Side-chain replacements in a nanobody against SecB

The target is the protein-export chaperone SecB from Gluconacetobacter: MTEGHAVDTISGAAAGPPASSPPPTPRALIVSQYVKSVAFAVPAAPGVHAAPKVLPVLTLDLDVDARQMDGSPTLFEVALTLRCRGNAAPAGQAPPAPVIFEADIAYASLVSLHDATPATLEALLLIEVPAMIFPAARNMLADLTREAGFAPVLMQPVDFSALYRARR

The starting binder is a 119-residue nanobody: QLQLVETGGGLVKPGGSLRLSCVVSGFDVGYYEMAWVRQAPGKELEWVSSINSIVANIYYEDSVKGRFTISTDNAKNTLYLQMSSLKPEDTAVYYCARDDFDKGALAYWGQGTQVTVSS

Here is the predicted structure of the unmutated complex.
């Protein structure tokens, strides 16, 4: 929330009204980004490649976690865990459809918080930083599925504010 | 606690239309694979349609393609099934369901809503 009160910047040359400065804007600076782990398997190979092409039905889970670095008030690791399963048929079938592929990606960033307060901390870590690093994790999933011989799995843009509210 | 509540079923003549709604609490429909499944009297459970909004994927069983439309309204946390050109073969109890990565396909179910298509 921007609290702008600065409308009287020039009243009175010698004795203008007291200036007020806006509070510092909380921000997160990316120190580094890195893969924590990647696991990918195609249990349906080779058979899936010897049969008529099947479009996998996708189950997907995206999670966000943040943890503070030991003894630091400003350093945090923010991690995205992206899990995707391609199934041979839609959910709700009996028996359950065989798994074609599974992906499990943990992608993270070390961030330094500046001017954060307890009220803004969670938004920086669980909304803003995830949005900044998400494209890299998204591209890893697309690349893995493409290289495995499937149509690449491309995630839509994620509203991390909505995800945060749903997971609180 | 998770809750899925289906409404909108009823009696309709062949060729008619109905819209089923599933109001969800306890999770956000936009972040899970959601499905409609149905069970006609004396028949096995049949998957009808699924939507996964994160990957923008929508799937339909062959017999309903072109007649049924699945959608979500994330602001109302509601899953819909718009049914048109209804046939007597569509008579069933319709259930809203959610998949779960760890607990498997269709881990959570609603109570169902009856759709009856008859002259």
């Amino acid at each position: 929330m921007t609290e702008g009160h600065a409308v009287d910047t020039i009243s009175g040359a010698a004795a203008g009204p007291p200036a007020s400065s806006p509070p510092p804007t909380p921000r997160a600076l990316i120190v580094s980004q890195y893969v924590k782990s990647v696991a990918f398997a195609v249990p349906a190979a080779p058979g899936v490649h010897a049969a008529p092409k099947v479009l996998p039905v996708l189950t997907l889970d995206l999670d966000v976690d943040a943890r503070q670095m030991d003894g630091s008030p400003t350093l945090f690791e923010v991690a995205l865990t992206l899990r995707c399963r391609g199934n041979a048929a839609p959910a709700g079938q009996a028996p359950p459809a065989p798994v074609i592929f599974e992906a499990d990606i943990a992608y993270a960033s070390l961030v330094s918080l500046h001017d954060a307060t307890p009220a803004t901390l969670e938004a920086l870590l669980l909304i803003e930083v995830p949005a900044m690093i998400f494209p890299a994790a998204r591209n890893m999933l697309a690349d893995l599925t493409r290289e495995a011989g499937f149509a690449p799995v491309l995630m839509q843009p994620v509203d991390f504010s909505a995800l945060y509210r749903a997971r609180r | 606690q998770l809750q899925l509540v289906e409404t909108g079923g009823g009696l309709v003549k062949p060729g008619g239309s109905l819209r089923l709604s599933c109001v969800v609490s306890g999770f956000d429909v936009g972040y899970y694979e959601m499905a409609w499944v149905r069970q006609a009297p004396g028949k096995e459970l049949e998957w009808v349609s699924s939507i996964n909004s994160i990957v923008a994927n929508i799937y339909y069983e062959d017999s309903v393609k072109g007649r049924f439309t699945i959608s979500t309204d994330n602001a109302k946390n509601t899953l819909y099934l718009q049914m048109s050109s209804l046939k007597p073969e569509d008579t069933a109890v319709y259930y809203c369901a959610r998949d779960d990565f760890d607990k498997g396909a269709l881990a959570y179910w609603g109570q169902g809503t009856q759709v009856t298509v008859s002259s």

The site on SecB comprises the strand segments Val57 to Asp61 and Arg83 to Arg85, with loops that include Pro90, Gln93 and the stretch from Val153 to Asp159. Numbering is sequential along each chain and follows no antibody scheme. All structures and binding effects here are predictions from modelled interfaces, not measurements.

The binder with F101V, in CDR3, is a weaker predicted hit than the start, which remains the running best. An aromatic ring gives way to a small branched side chain, but neither design can be placed reliably on SecB, so contacts cannot explain the loss.

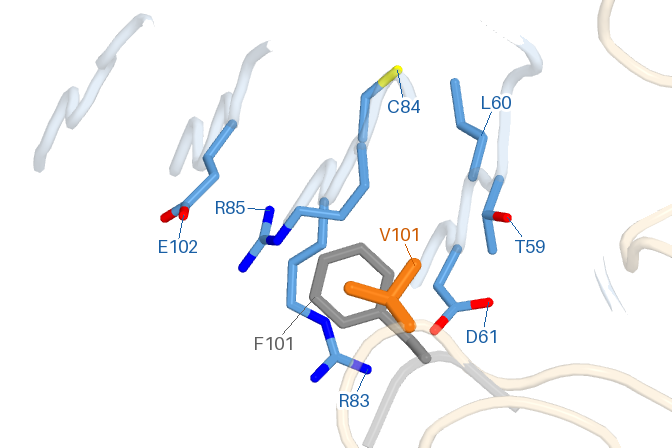
F101V near target Thr59 to Asp61 and Arg83 to Arg85, with the old side chain gray, the new one orange and target residues blue. In every panel, a dashed line is a polar contact in that particular model; only those that persist from model to model count as bonds in the text.

G30F, in CDR1, leaves the nanobody a stronger predicted binder. The complex now has a well-defined arrangement, with the new ring against target Gln156. Phenylalanine probably supplies packing surface that glycine lacks, and it may also steady the loop. This variant becomes the running best.

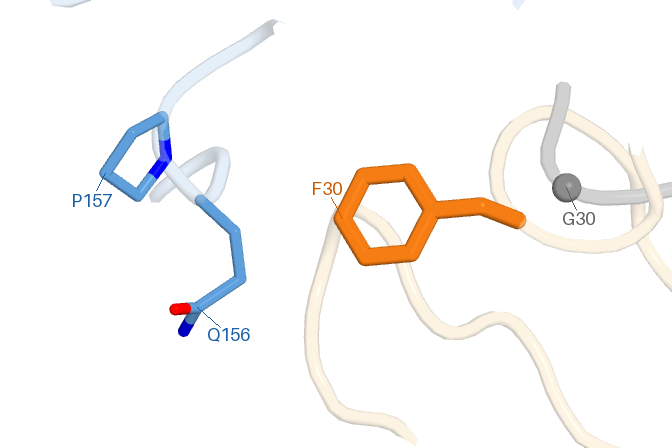
G30F beside target Gln156 and Pro157.

The variant with N57K, F101R and A105N is predicted to bind far worse. Beforehand, binder Asn57 grazes target Pro56 and Leu58, and binder Ala105 rests on target Ala91. The binder's Phe101 spans both target strands, Thr59 to Asp61 and Arg83 to Arg85, with a backbone hydrogen bond to Arg85. Afterward no dependable placement remains. Losing the ring is a plausible cause, though the replacements cannot be separated.

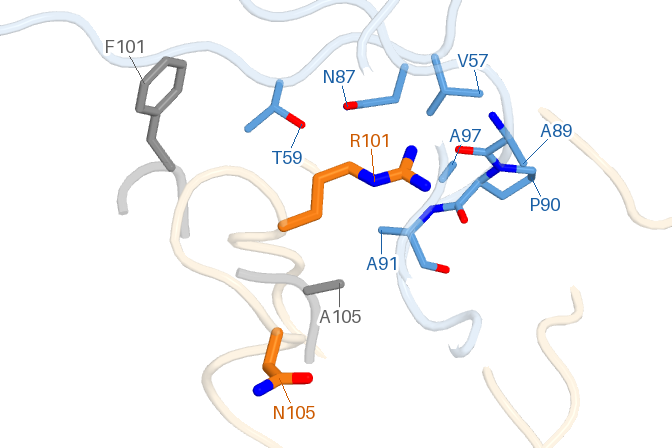
F101R and A105N overlaid on the earlier pose, near target Val57, Thr59, Pro90 and Ala91.

For the Y31F variant, predicted binding strength shrinks sharply. Tyr31 in CDR1 lies against target Val158 and hydrogen-bonds to the backbone of target Asp159. Phenylalanine keeps the ring, yet the complex becomes uncertain, which suggests that the hydroxyl matters.

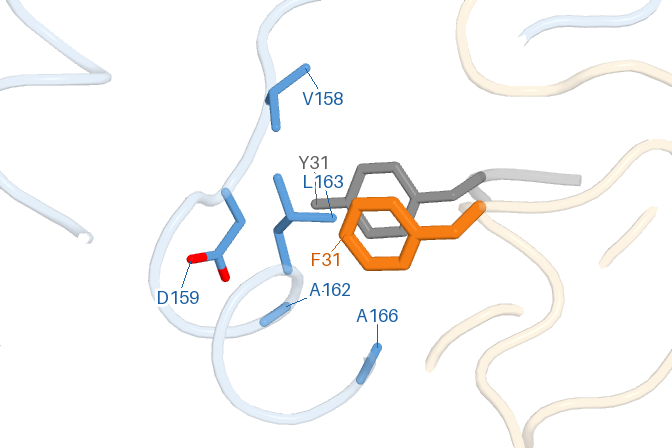
Y31F near target Val158, Asp159 and Ala162.

The binder with S53I, Y59R and F101Q is a far weaker predicted hit than the running best. In CDR2, Ser53 only brushes target Gln156, while Tyr59 meets target Leu55 and Val57 and hydrogen-bonds to the Pro56 backbone. The variant has no clear docking arrangement, perhaps because two contacting aromatic rings give way to flexible polar side chains at once.

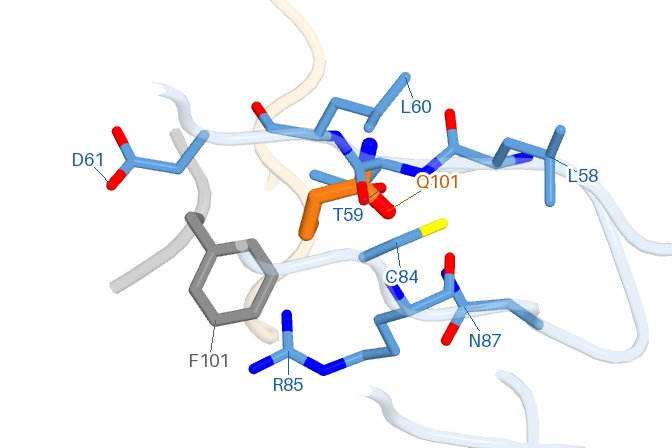
F101Q overlaid on the earlier pose, near target Leu58 to Asp61, Cys84 and Arg85.

Y31R leaves the nanobody a much weaker predicted binder, with no settled position on SecB. Arginine can donate hydrogen bonds, but its flexible, charged side chain apparently cannot reproduce tyrosine's fit against target Val158 and the Asp159 backbone.

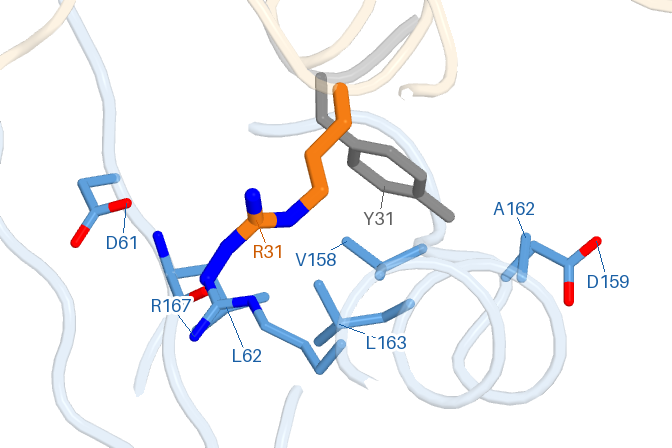
Y31R near target Asp61, Val158, Asp159 and Leu163.

The I54D variant is expected to bind the target worse. Ile54 in CDR2 sits against target Met155, and its backbone hydrogen-bonds to that of target Gln156. With aspartate the nanobody docks differently and this residue makes no consistent contact. A charge is probably unwelcome against the nonpolar methionine.

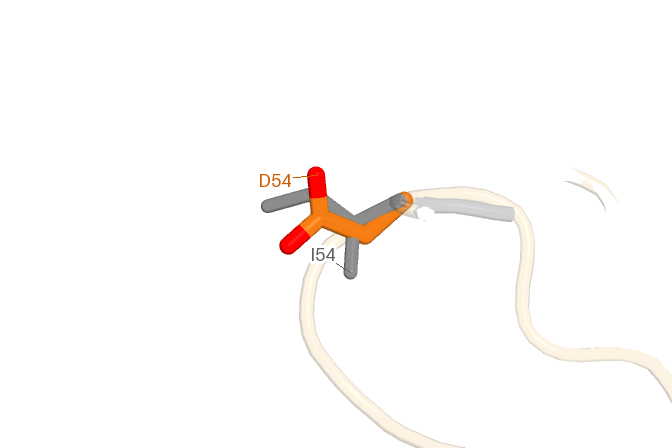
I54D, with the old binder overlaid on the new pose and no target residue close enough to draw.

For the I54T variant, computed binding strength falls steeply, and the placement becomes unreliable. Threonine branches like isoleucine but is shorter and carries a hydroxyl, so it likely offers target Met155 too little nonpolar surface.

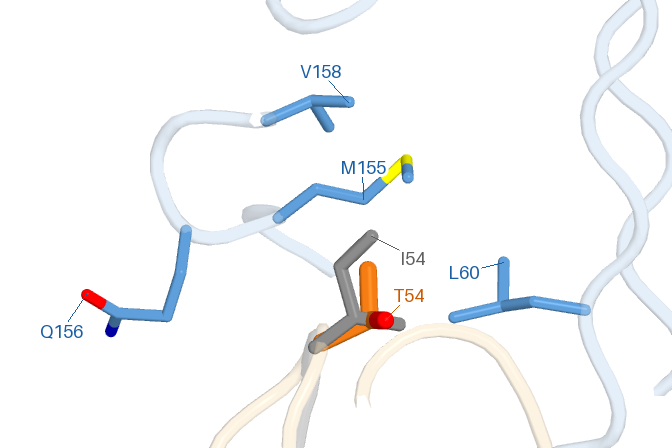
I54T among target Leu60, Met155, Gln156 and Val158.

The binder with E33Y is a far weaker predicted hit than the running best. Glu33 in CDR1 hydrogen-bonds to target Thr59, whereas the tyrosine variant forms no convincing complex. The rigid ring may be too bulky for the space beside this strand.

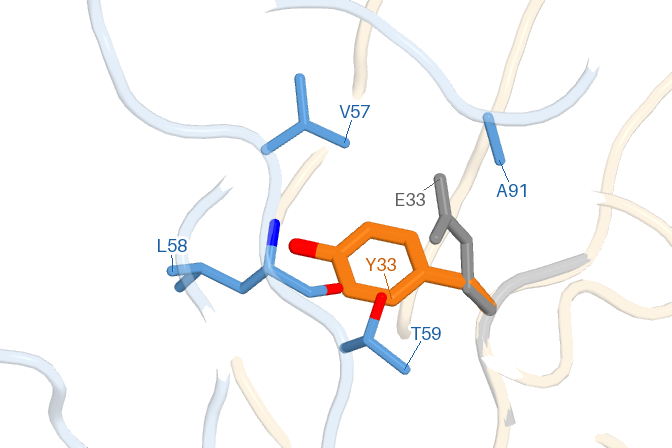
E33Y overlaid on the earlier pose, near target Val57 to Thr59 and Ala91.

I54E leaves the nanobody a much weaker predicted binder, without a well-defined orientation. Glutamate reaches farther than aspartate but brings the same charge, supporting the inference that the surface around target Met155 prefers a hydrocarbon partner.

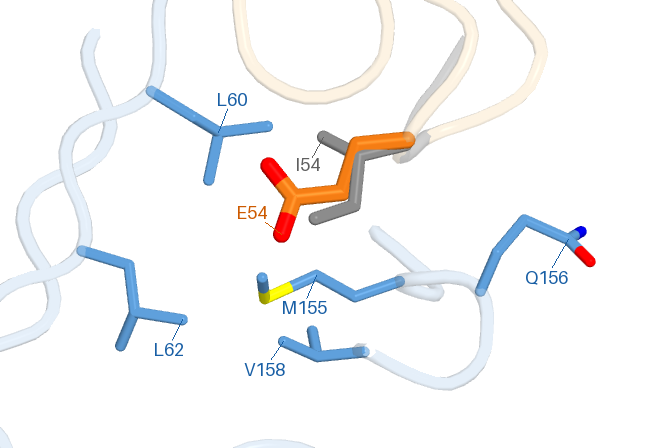
I54E overlaid on the earlier pose, near target Leu60, Met155 and Gln156.

The variant combining E33D, A56H and A105T is modelled to bind far worse. It shortens the binder side chain that bonds to target Thr59 and enlarges two alanines, one skimming target Gln156 and one resting on target Ala91. Lost reach or crowding could be responsible, but the resulting complex is too uncertain to tell.

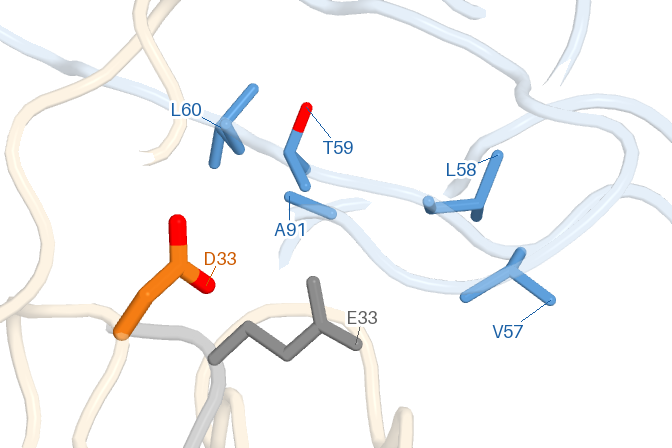
E33D near target Val57 to Leu60 and Ala91.

For the Y31K variant, expected binding strength drops greatly, and no reliable arrangement emerges. Lysine has neither the ring that meets target Val158 nor the hydroxyl for the Asp159 backbone. Taken with phenylalanine and arginine, it suggests that this position needs both.

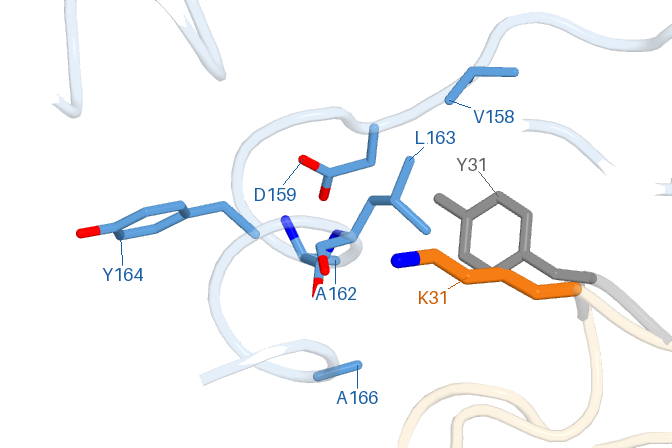
Y31K overlaid on the earlier pose, near target Val158, Asp159 and Ala162.

The binder with S53P is predicted to be a comparable hit to the running best. Proline, like serine, only brushes target Gln156, so the interface seems to depend little on this side chain. The replacement is not kept.

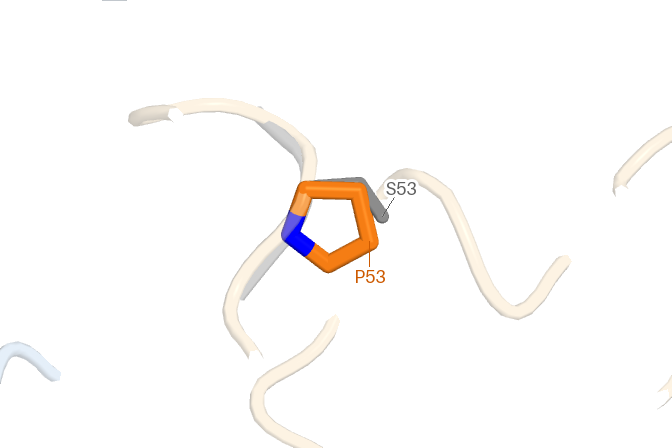
S53P, with no target residue close enough to draw.

I54L leaves the nanobody a stronger predicted binder. Leucine retains the contact with target Met155 and the backbone hydrogen bond with target Gln156, and now also nestles against Gln156. Because the two side chains are equal in size and both nonpolar, the gain probably comes from moving the branch farther from the backbone. I54L joins G30F in the running best.

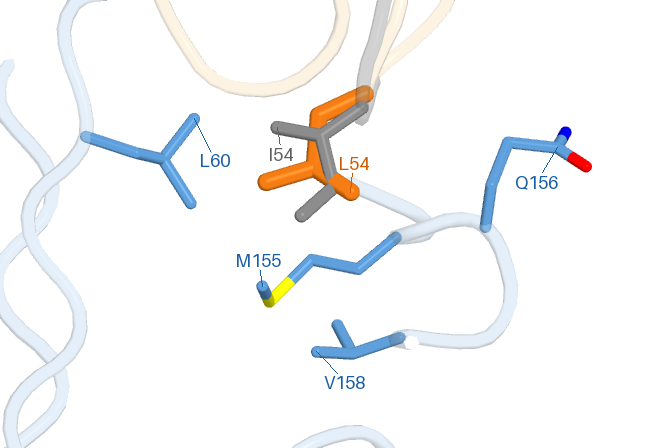
I54L among target Leu60, Met155, Gln156 and Val158.

The variant with D28T, E33L and D99L is predicted to bind better. Binder Glu33 and Asp99, the latter in CDR3, both hydrogen-bond to target Thr59 beforehand. The leucines press against that threonine instead, and Leu33 also reaches target Val57. Binder position 28 makes no lasting contact either way. Nonpolar packing may avoid the cost of burying acidic groups, though no single replacement can take the credit. All three are carried forward.

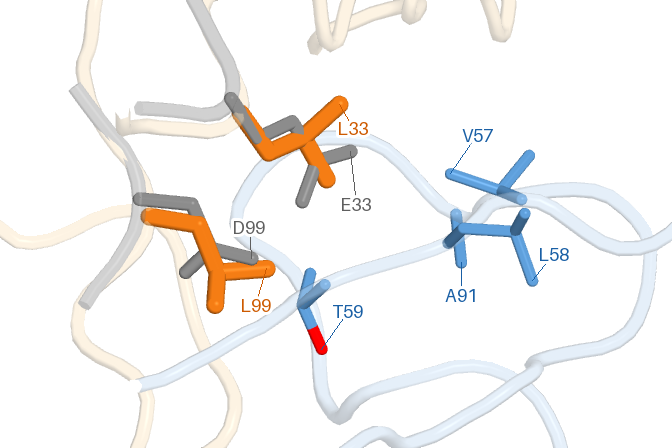
E33L and D99L near target Val57 to Thr59 and Ala91.

For the variant with L33V, L54Q and F101L, predicted binding strength shrinks drastically. In the running best, Leu33 covers target Val57 and Thr59, Leu54 meets target Leu60 and Met155, and Phe101 bridges the strands. The variant loses its clear placement. Two smaller side chains and a more polar one plausibly erode this packing, but their separate effects are unknown.

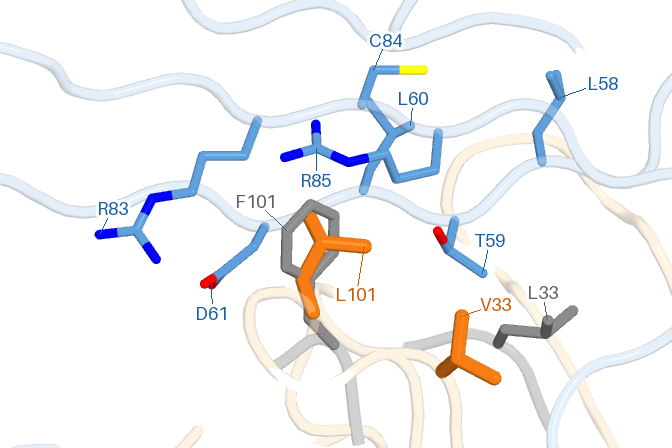
F101L and L33V near target Leu58 to Asp61 and Arg83 to Arg85.

The binder with V55T is a weaker predicted hit than the running best. Val55 in CDR2 sits among target Leu58, Leu60, Val153 and Met155. Threonine keeps only the leucine contacts, and binder Asn57 loses its hydrogen bond to the target Leu58 backbone. Since the shapes are similar, the hydroxyl is probably a poor match for this hydrophobic patch.

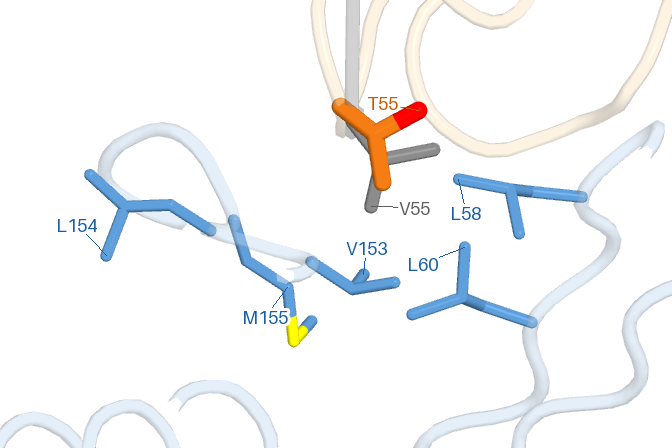
V55T among target Leu58, Leu60 and Val153 to Met155.

S53T leaves the nanobody about as good a predicted binder as the running best. The added methyl group gains no evident packing, and the contact with target Gln156 stays marginal. Serine is retained.

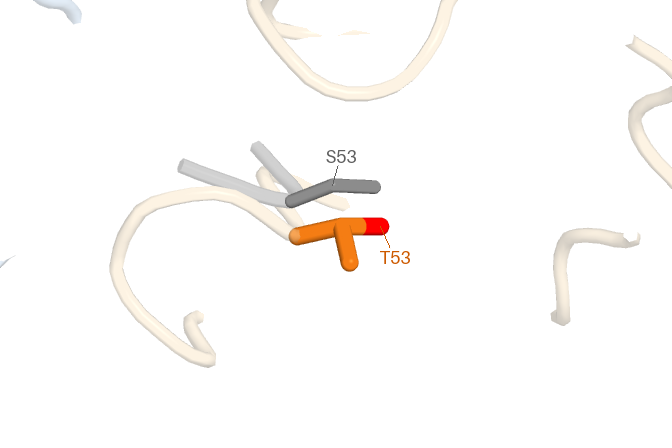
S53T, with no target residue near enough to be shown.

The best design overall carries D28T, G30F, E33L, I54L and D99L, has a confidently modelled interface, and is predicted to bind far better than the start: QLQLVETGGGLVKPGGSLRLSCVVSGFTVFYYLMAWVRQAPGKELEWVSSINSLVANIYYEDSVKGRFTISTDNAKNTLYLQMSSLKPEDTAVYYCARLDFDKGALAYWGQGTQVTVSS

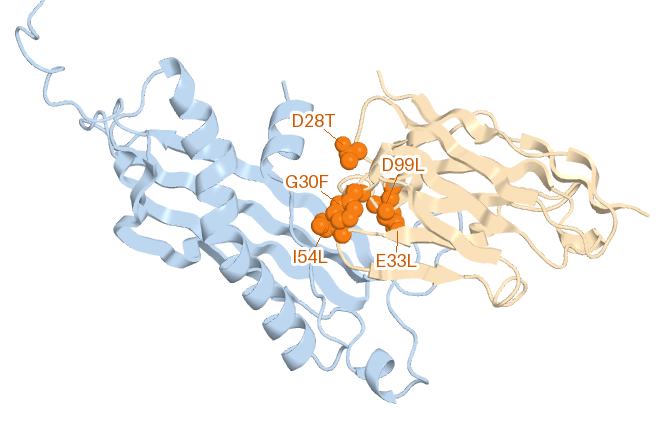
The final complex, with SecB pale blue, the nanobody pale orange and side chains that differ from the start as orange spheres.

Against this site, the predictions favor well-fitted nonpolar side chains supported by hydrogen bonds to the target's backbone. Along the target loop from Val153 to Asp159, they favor binder Phe30, Tyr31 with its hydroxyl, Leu54 and Val55. Over the strands, they favor binder Phe101, with Leu33 and Leu99 against target Thr59, although the evidence for these leucines comes from a combined variant.

Other modelled contacts are never tested in isolation. Binder Asn52 and Asn57 hydrogen-bond to the target Leu58 backbone, binder Tyr59 lies on target Val57 and Pro90, and binder Asp102 forms a salt bridge with target Arg83. The nanobody's framework residues Leu45, Trp47 and Trp109 meet the target loop from Pro90 to Gln93.

Binder position 53 tolerates proline or threonine without gain. The predictions disfavor polar or charged side chains at 54, a hydroxyl at 55, a bulky ring at 33, and giving up either Tyr31 or Phe101.